# Nanobody substitutions against a PLAT domain-containing protein

The target is a PLAT domain-containing protein from Candidatus Bathyarchaeota archaeon.

Target sequence: MKTMVFNVVKVVRVEPGAELDGTVYDQWLHIEYDGCKASIFDQMMIAPEHASGELHELKISVMATSVEPANGQASGISGNRFTGKIVAVRESDGLFDHLLDIHGLRIHLVDTKQHPVGEYLAVKGRLDLNDIQSPSPNTWTTV

Starting nanobody, numbered sequentially along the chain: EVQLVESGGGVVQPGGSLRLSCVASRIDVELLTMAWYRQTPGNQRDWLATITIRGTIYYADSVKGRFTVSRDNAKNTVYLQMNSLRPEDTALYYCRDYQYDYWGQGTLVTVSS

Predicted structure:
Amino acid sequence: MKTMVFNVVKVVRVEPGAELDGTVYDQWLHIEYDGCKASIFDQMMIAPEHASGELHELKISVMATSVEPANGQASGISGNRFTGKIVAVRESDGLFDHLLDIHGLRIHLVDTKQHPVGEYLAVKGRLDLNDIQSPSPNTWTTV
Amino acid sequence: EVQLVESGGGVVQPGGSLRLSCVASRIDVELLTMAWYRQTPGNQRDWLATITIRGTIYYADSVKGRFTVSRDNAKNTVYLQMNSLRPEDTALYYCRDYQYDYWGQGTLVTVSS
């Protein structure tokens, strides 16, 4: 668990985000996974436009504005609120990188406070795209 | 350490069937998204199928309808059932886990008359 984990998802649509004078600065990936839907913010525009309709592998984190114990053990996404179970925690440089399972989607929550494995959290925030690749990555690039 | 061990490869005639197994150690397959890949010499690894943590299964178009993935949590094993095999299915077959990004050693499938 030294790196972020990939999630296998279908990218349904890539939606342009902020625009100024004809230039788009960010974008959103709308995904489906295990019968659920989510929207992932691509601040660095690393996803190609042609990702739409195709299966991809995504590394996802949450930019949290609040983190609280959940009122139960249901996992899910409702708007900007995410409820999930902590399935792993790693400490690095005084921070805690939690792997949060939201109905099979695995996202990283980095916090200064450690939350124990098995705890359900209610997180308000934004899902951010950290990496994207196809399931059959091109291996021609390294020798 | 986590290990993935593929088995079930062999020689089979065109039109035949094989079932490959991927046995995981030190990690439960029911907690993992797992995939099958194959590779021929001098070529990149080709993705074949993925089974997600929640049991959704995706297939590459080249194998859809011929290959089936299943998972047996009691045996900590993911299977690839391959039917209607063709000579172009000849390859080294690998399983992969998405949490730790481990790969097995591969199991060789040869389809020839």

Every binding outcome is a prediction drawn from a modeled interface, and the structures too are computed, not measured.

## CDR2 near target Asp34 and Arg106

In silico, the T52E mutant's affinity falls far below that of the starting design, which is the initial reference. Binder Thr52 hydrogen bonds to target Asp34, whereas the glutamate mutant cannot be placed reliably on the target. The likely cause is repulsion between the new carboxylate and that of Asp34. Thr52 stays.

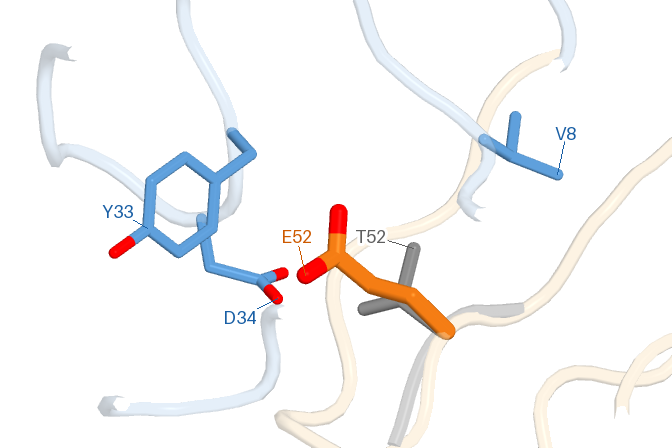
T52E is laid onto the earlier design's pose, with the old side chain in gray, the new one in orange and target Val8, Tyr33 and Asp34 in blue. These views use one predicted model apiece and draw its polar contacts as dashes; some don't hold up in repeat predictions, and the text doesn't count them.

After the paired substitutions I53V and T56R, predicted affinity for the target is lower. Binder Ile53 rests against target Arg106, while the shorter valine touches target Gly104 instead. At binder position 56, threonine's hydrogen bond to target Asp34 gives way to packing and a salt bridge from arginine. That charge pair looks attractive, but an exposed salt bridge may gain little over contact with water. Neither substitution can be blamed alone, and both are dropped.

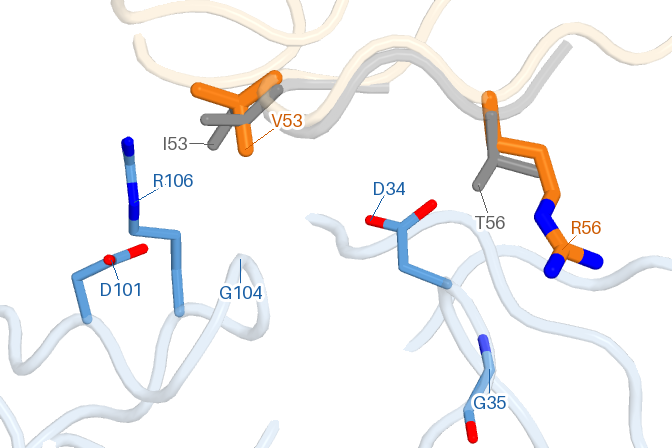
I53V and T56R are shown with target Asp34, Gly35, Asp101, Gly104 and Arg106.

Judged against the reference, I53Y confers greatly diminished predicted binding. Where binder Ile53 lies against target Arg106, tyrosine leaves the complex without a dependable pose. Aromatic rings often stack well on arginine, so a plausible reading is that this spot in CDR2 cannot accommodate a long, rigid ring. The reference keeps Ile53.

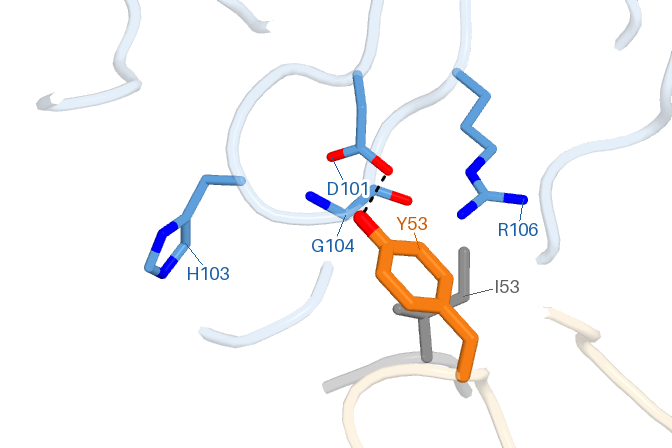
I53Y is shown with target Asp101, His103, Gly104 and Arg106.

## CDR3 and CDR2 side chains

With Y102I in CDR3, the binder is predicted to hold the target more tightly, and this mutant becomes the reference. Neither tyrosine nor isoleucine at binder position 102 makes a lasting contact with the target. Elsewhere, the backbone of binder Trp47 loses its hydrogen bond to target Ser136. The contacts do not explain the gain.

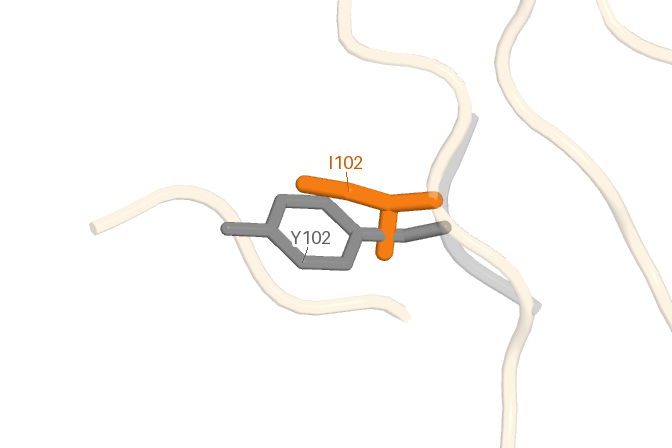
Y102I is shown with no target residue close enough to be drawn.

The computed outcome of R54H for engagement of the target is a loss. Binder Arg54, in CDR2, lies against target Asp34, His103 and Gly104 and hydrogen bonds to His103. Histidine still touches Asp34 and His103, bonding to the latter's backbone, but it no longer reaches Gly104. The neighboring binder Ile53 also comes away from target Arg106. This thinner packing around the loop may account for the decline, and Arg54 is retained.

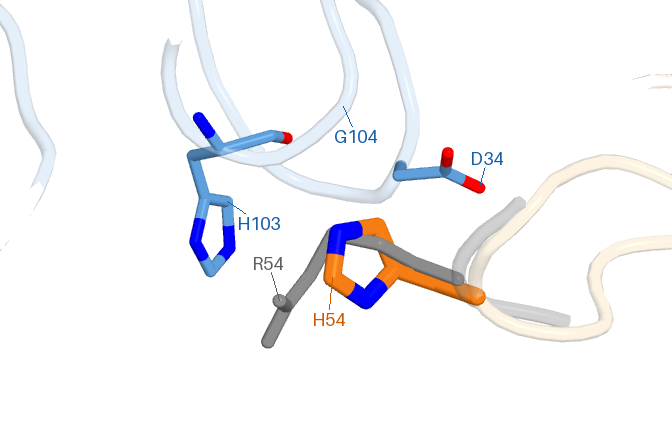
R54H is shown with target Asp34, His103 and Gly104.

The effect of Q99F, in CDR3, is unfavorable for predicted binding. Binder Gln99 touches target Leu99 and hydrogen bonds to target Arg106. Phenylalanine rests against both, but its side chain has no polar group to make that bond. In this reference, the added packing apparently fails to repay the lost polar contact, and the substitution is set aside.

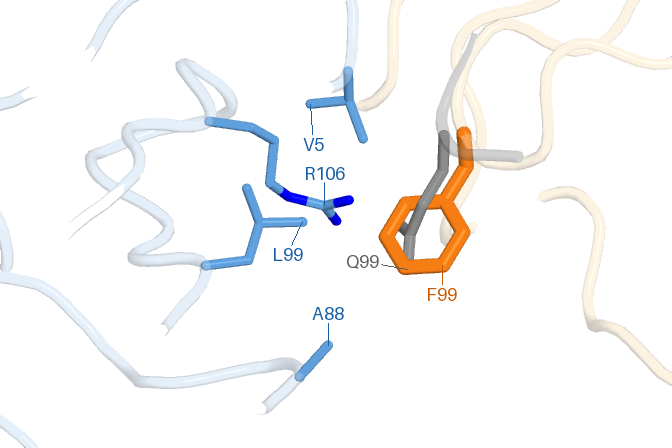
Q99F is shown with target Val5, Ala88, Leu99 and Arg106.

The T50L mutant's modeled affinity declines steeply relative to the reference. Binder Thr50, in CDR2, sits against target Val8, and with leucine there no convincing bound arrangement emerges. Leucine is chemically a good partner for valine, so the trouble is probably shape: a longer side chain may overfill a space that threonine fits closely. Thr50 stays.

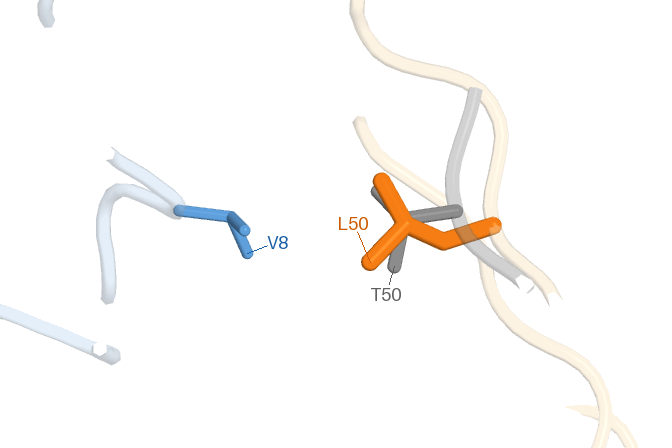
T50L is shown with target Val8.

## Along target Val5 to Val8

After Y98V, predicted affinity is higher, and the substitution joins Y102I in the reference. Binder Tyr98, in CDR3, contacts target Phe6, Val8 and Glu57 and hydrogen bonds to Glu57. Valine keeps only the packing against Val8 and Glu57, but its neighbors gain: binder Gln99 forms a backbone-to-backbone hydrogen bond with target Phe6, and binder Tyr100 meets target Val5.

The smaller side chain seems to let CDR3 settle along this stretch of the target. That apparently outweighs the other losses, which are the hydrogen bonds from binder Tyr37 to target Glu57 and from the binder Leu31 backbone to target Arg106, and the contact of binder Ile53 with target Gly104.

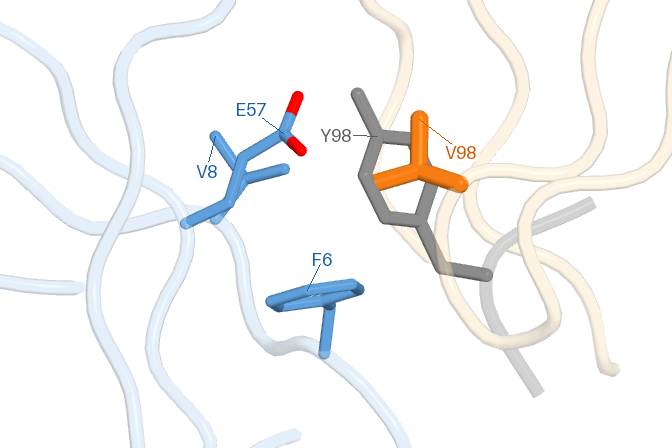
Y98V is shown with target Phe6, Val8 and Glu57.

Compared with this reference, T52M and Q99F together confer improved predicted binding, and both are carried forward. Binder Met52 trades threonine's hydrogen bond to target Asp34 for packing against target Val8 and Asp34. Binder Phe99 keeps the backbone pairing with target Phe6 and, in place of glutamine's hydrogen bond to target Arg106, lies against Val5 and Arg106. New hydrogen bonds run from the backbones of binder Arg54 and Thr56 to target Asp34, and from that of binder Leu31 to target Arg106. Meanwhile binder Ile53, Arg54 and Tyr58 lose their packing with target Arg106, Gly104 and Val8, respectively.

Q99F alone is unfavorable in the Tyr98 background, so either Met52 supplies the gain or Val98 changes how the ring fits, or both; this mutant cannot separate them. The tolerance of methionine also suggests that glutamate's problem at position 52 is charge more than length.

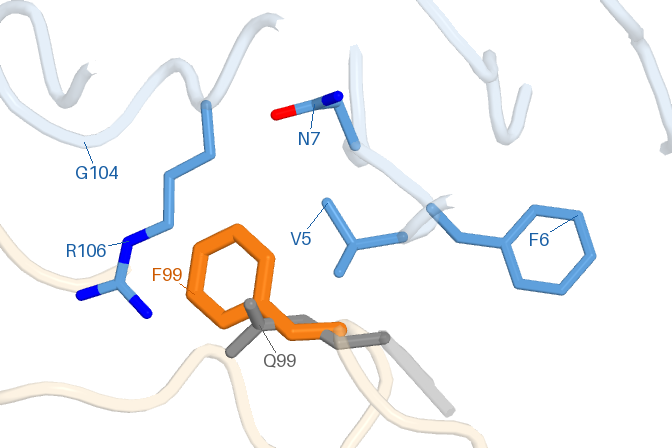
Q99F is shown with target Val5, Phe6, Asn7, Gly104 and Arg106.

## Contacts with target Arg106, Leu55 and Glu57

With L31I in CDR1, the binder is expected to bind about as before. Binder residue 31 hydrogen bonds to target Arg106 through its backbone in both versions, which probably explains why swapping one isomeric side chain for another matters little. Binder Tyr37 gains packing against target Pro135 without a clear benefit, and the reference keeps Leu31.

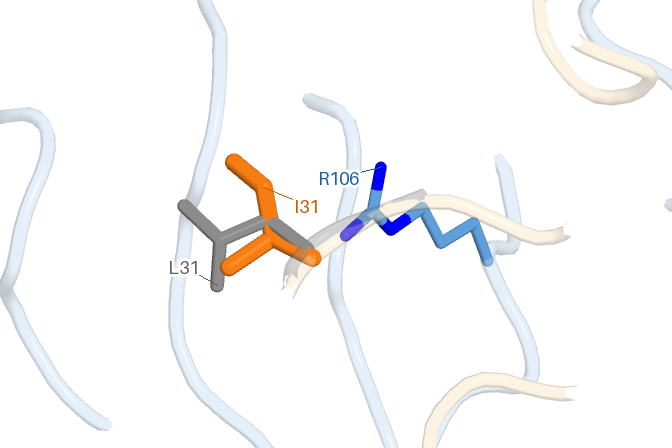
L31I is shown with target Arg106.

The predicted outcome of Y58D for engagement of the target is a large loss. Binder Tyr58, in CDR2, covers target Leu55, and the aspartate mutant has no trustworthy pose. A short, charged side chain presumably cannot replace a ring against this nonpolar residue and is costly to remove from water. Tyr58 stays.

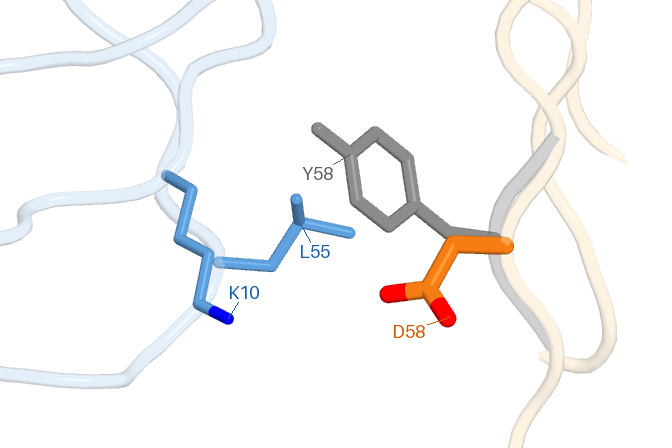
Y58D is laid onto the earlier design's pose, with target Lys10 and Leu55.

The modeled effect of R96E is strongly unfavorable for binding. Binder Arg96, in CDR3, forms a salt bridge with target Glu57. Glutamate puts a negative charge beside that same carboxylate, and the binder shifts on the target. Turning attraction into repulsion is the likely cause, and Arg96 is retained.

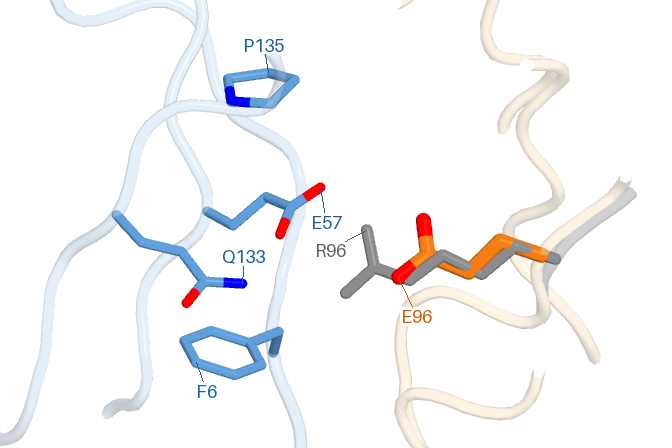
R96E is shown with target Phe6, Glu57, Gln133 and Pro135.

## Around target His103 and Gly104

In silico, the F99Y mutant's affinity improves over the reference, which it replaces. Binder Tyr99 preserves phenylalanine's contacts with target Val5 and Arg106 and the backbone pairing with target Phe6. It adds a hydrogen bond to the backbone of target Gly104, while binder Tyr37 gains packing against target Pro135. The hydroxyl is the only chemical difference, and it probably helps by giving an already seated ring a polar anchor.

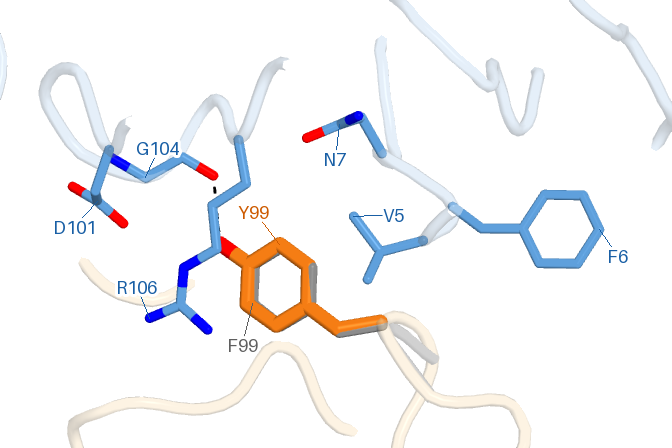
F99Y is shown with target Val5, Phe6, Asn7, Asp101, Gly104 and Arg106.

After I53D, computed affinity is lower. In this reference, binder Ile53 hydrogen bonds through its backbone to target Asp34. Aspartate brings a negative charge close to target Asp34 and Asp101, and binder Thr56 loses its packing against Asp34. As with T52E, the acidic surface opposite CDR2 appears to repel another carboxylate. Ile53 stays.

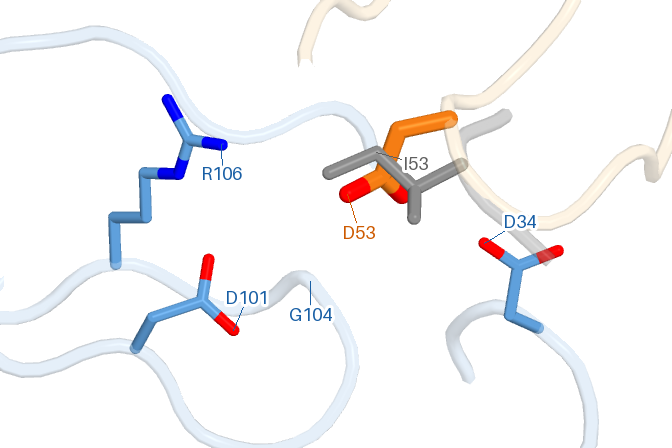
I53D is shown with target Asp34, Asp101, Gly104 and Arg106.

Judged against the reference, R54F confers essentially no change in predicted binding. Like arginine, binder Phe54 lies against target Asp34 and His103 and bonds to Asp34 through its backbone, although the hydrogen bond to His103 is gone. Packing and backbone placement therefore seem to matter more here than positive charge. The decline with histidine, in an earlier reference, cautions that not every ring will do. Arg54 is kept.

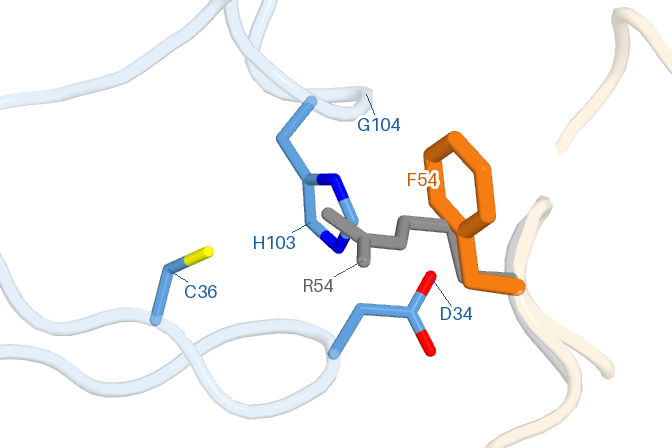
R54F is shown with target Asp34, Cys36, His103 and Gly104.

## The whole interface

The best design is the F99Y mutant, which differs from the start by T52M, Y98V, Q99Y and Y102I. Its predicted binding is far better than the starting nanobody's, and its interface is modeled with confidence.

Final sequence: EVQLVESGGGVVQPGGSLRLSCVASRIDVELLTMAWYRQTPGNQRDWLATIMIRGTIYYADSVKGRFTVSRDNAKNTVYLQMNSLRPEDTALYYCRDVYYDIWGQGTLVTVSS

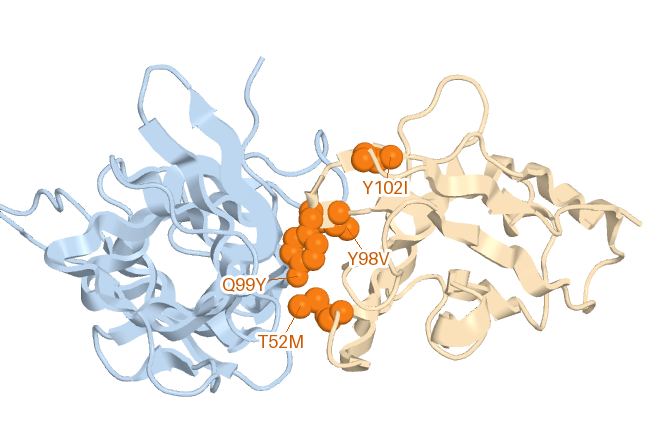
The final complex has the target in pale blue and the binder in pale orange, with side chains that differ from the start as orange spheres.

In CDR3, the predictions favor arginine at binder position 96 opposite target Glu57 and a compact valine at 98 against target Val8. At 99 they favor tyrosine, which pairs backbones with target Phe6, lies against Val5 and Arg106 and bonds to Gly104. Isoleucine is preferred to tyrosine at binder position 102, for no reason visible in the contacts.

In CDR2, they favor a small threonine at 50 and, as tested alongside an aromatic residue 99, methionine at 52, both against target Val8. Isoleucine suits 53, and either arginine or phenylalanine suits 54, with the backbones of binder residues 53, 54 and 56 bonding to target Asp34. Binder Tyr58 and the framework residues Trp47 and Tyr37 provide aromatic cover for the patch formed by target Leu55 and Pro135, though the framework positions are untested.

The predictions disfavor acidic side chains at binder positions 52, 53 and 96, which face target carboxylates, and at 58, which faces a leucine. They also argue against histidine at 54 and against the added bulk of leucine at 50 or tyrosine at 53.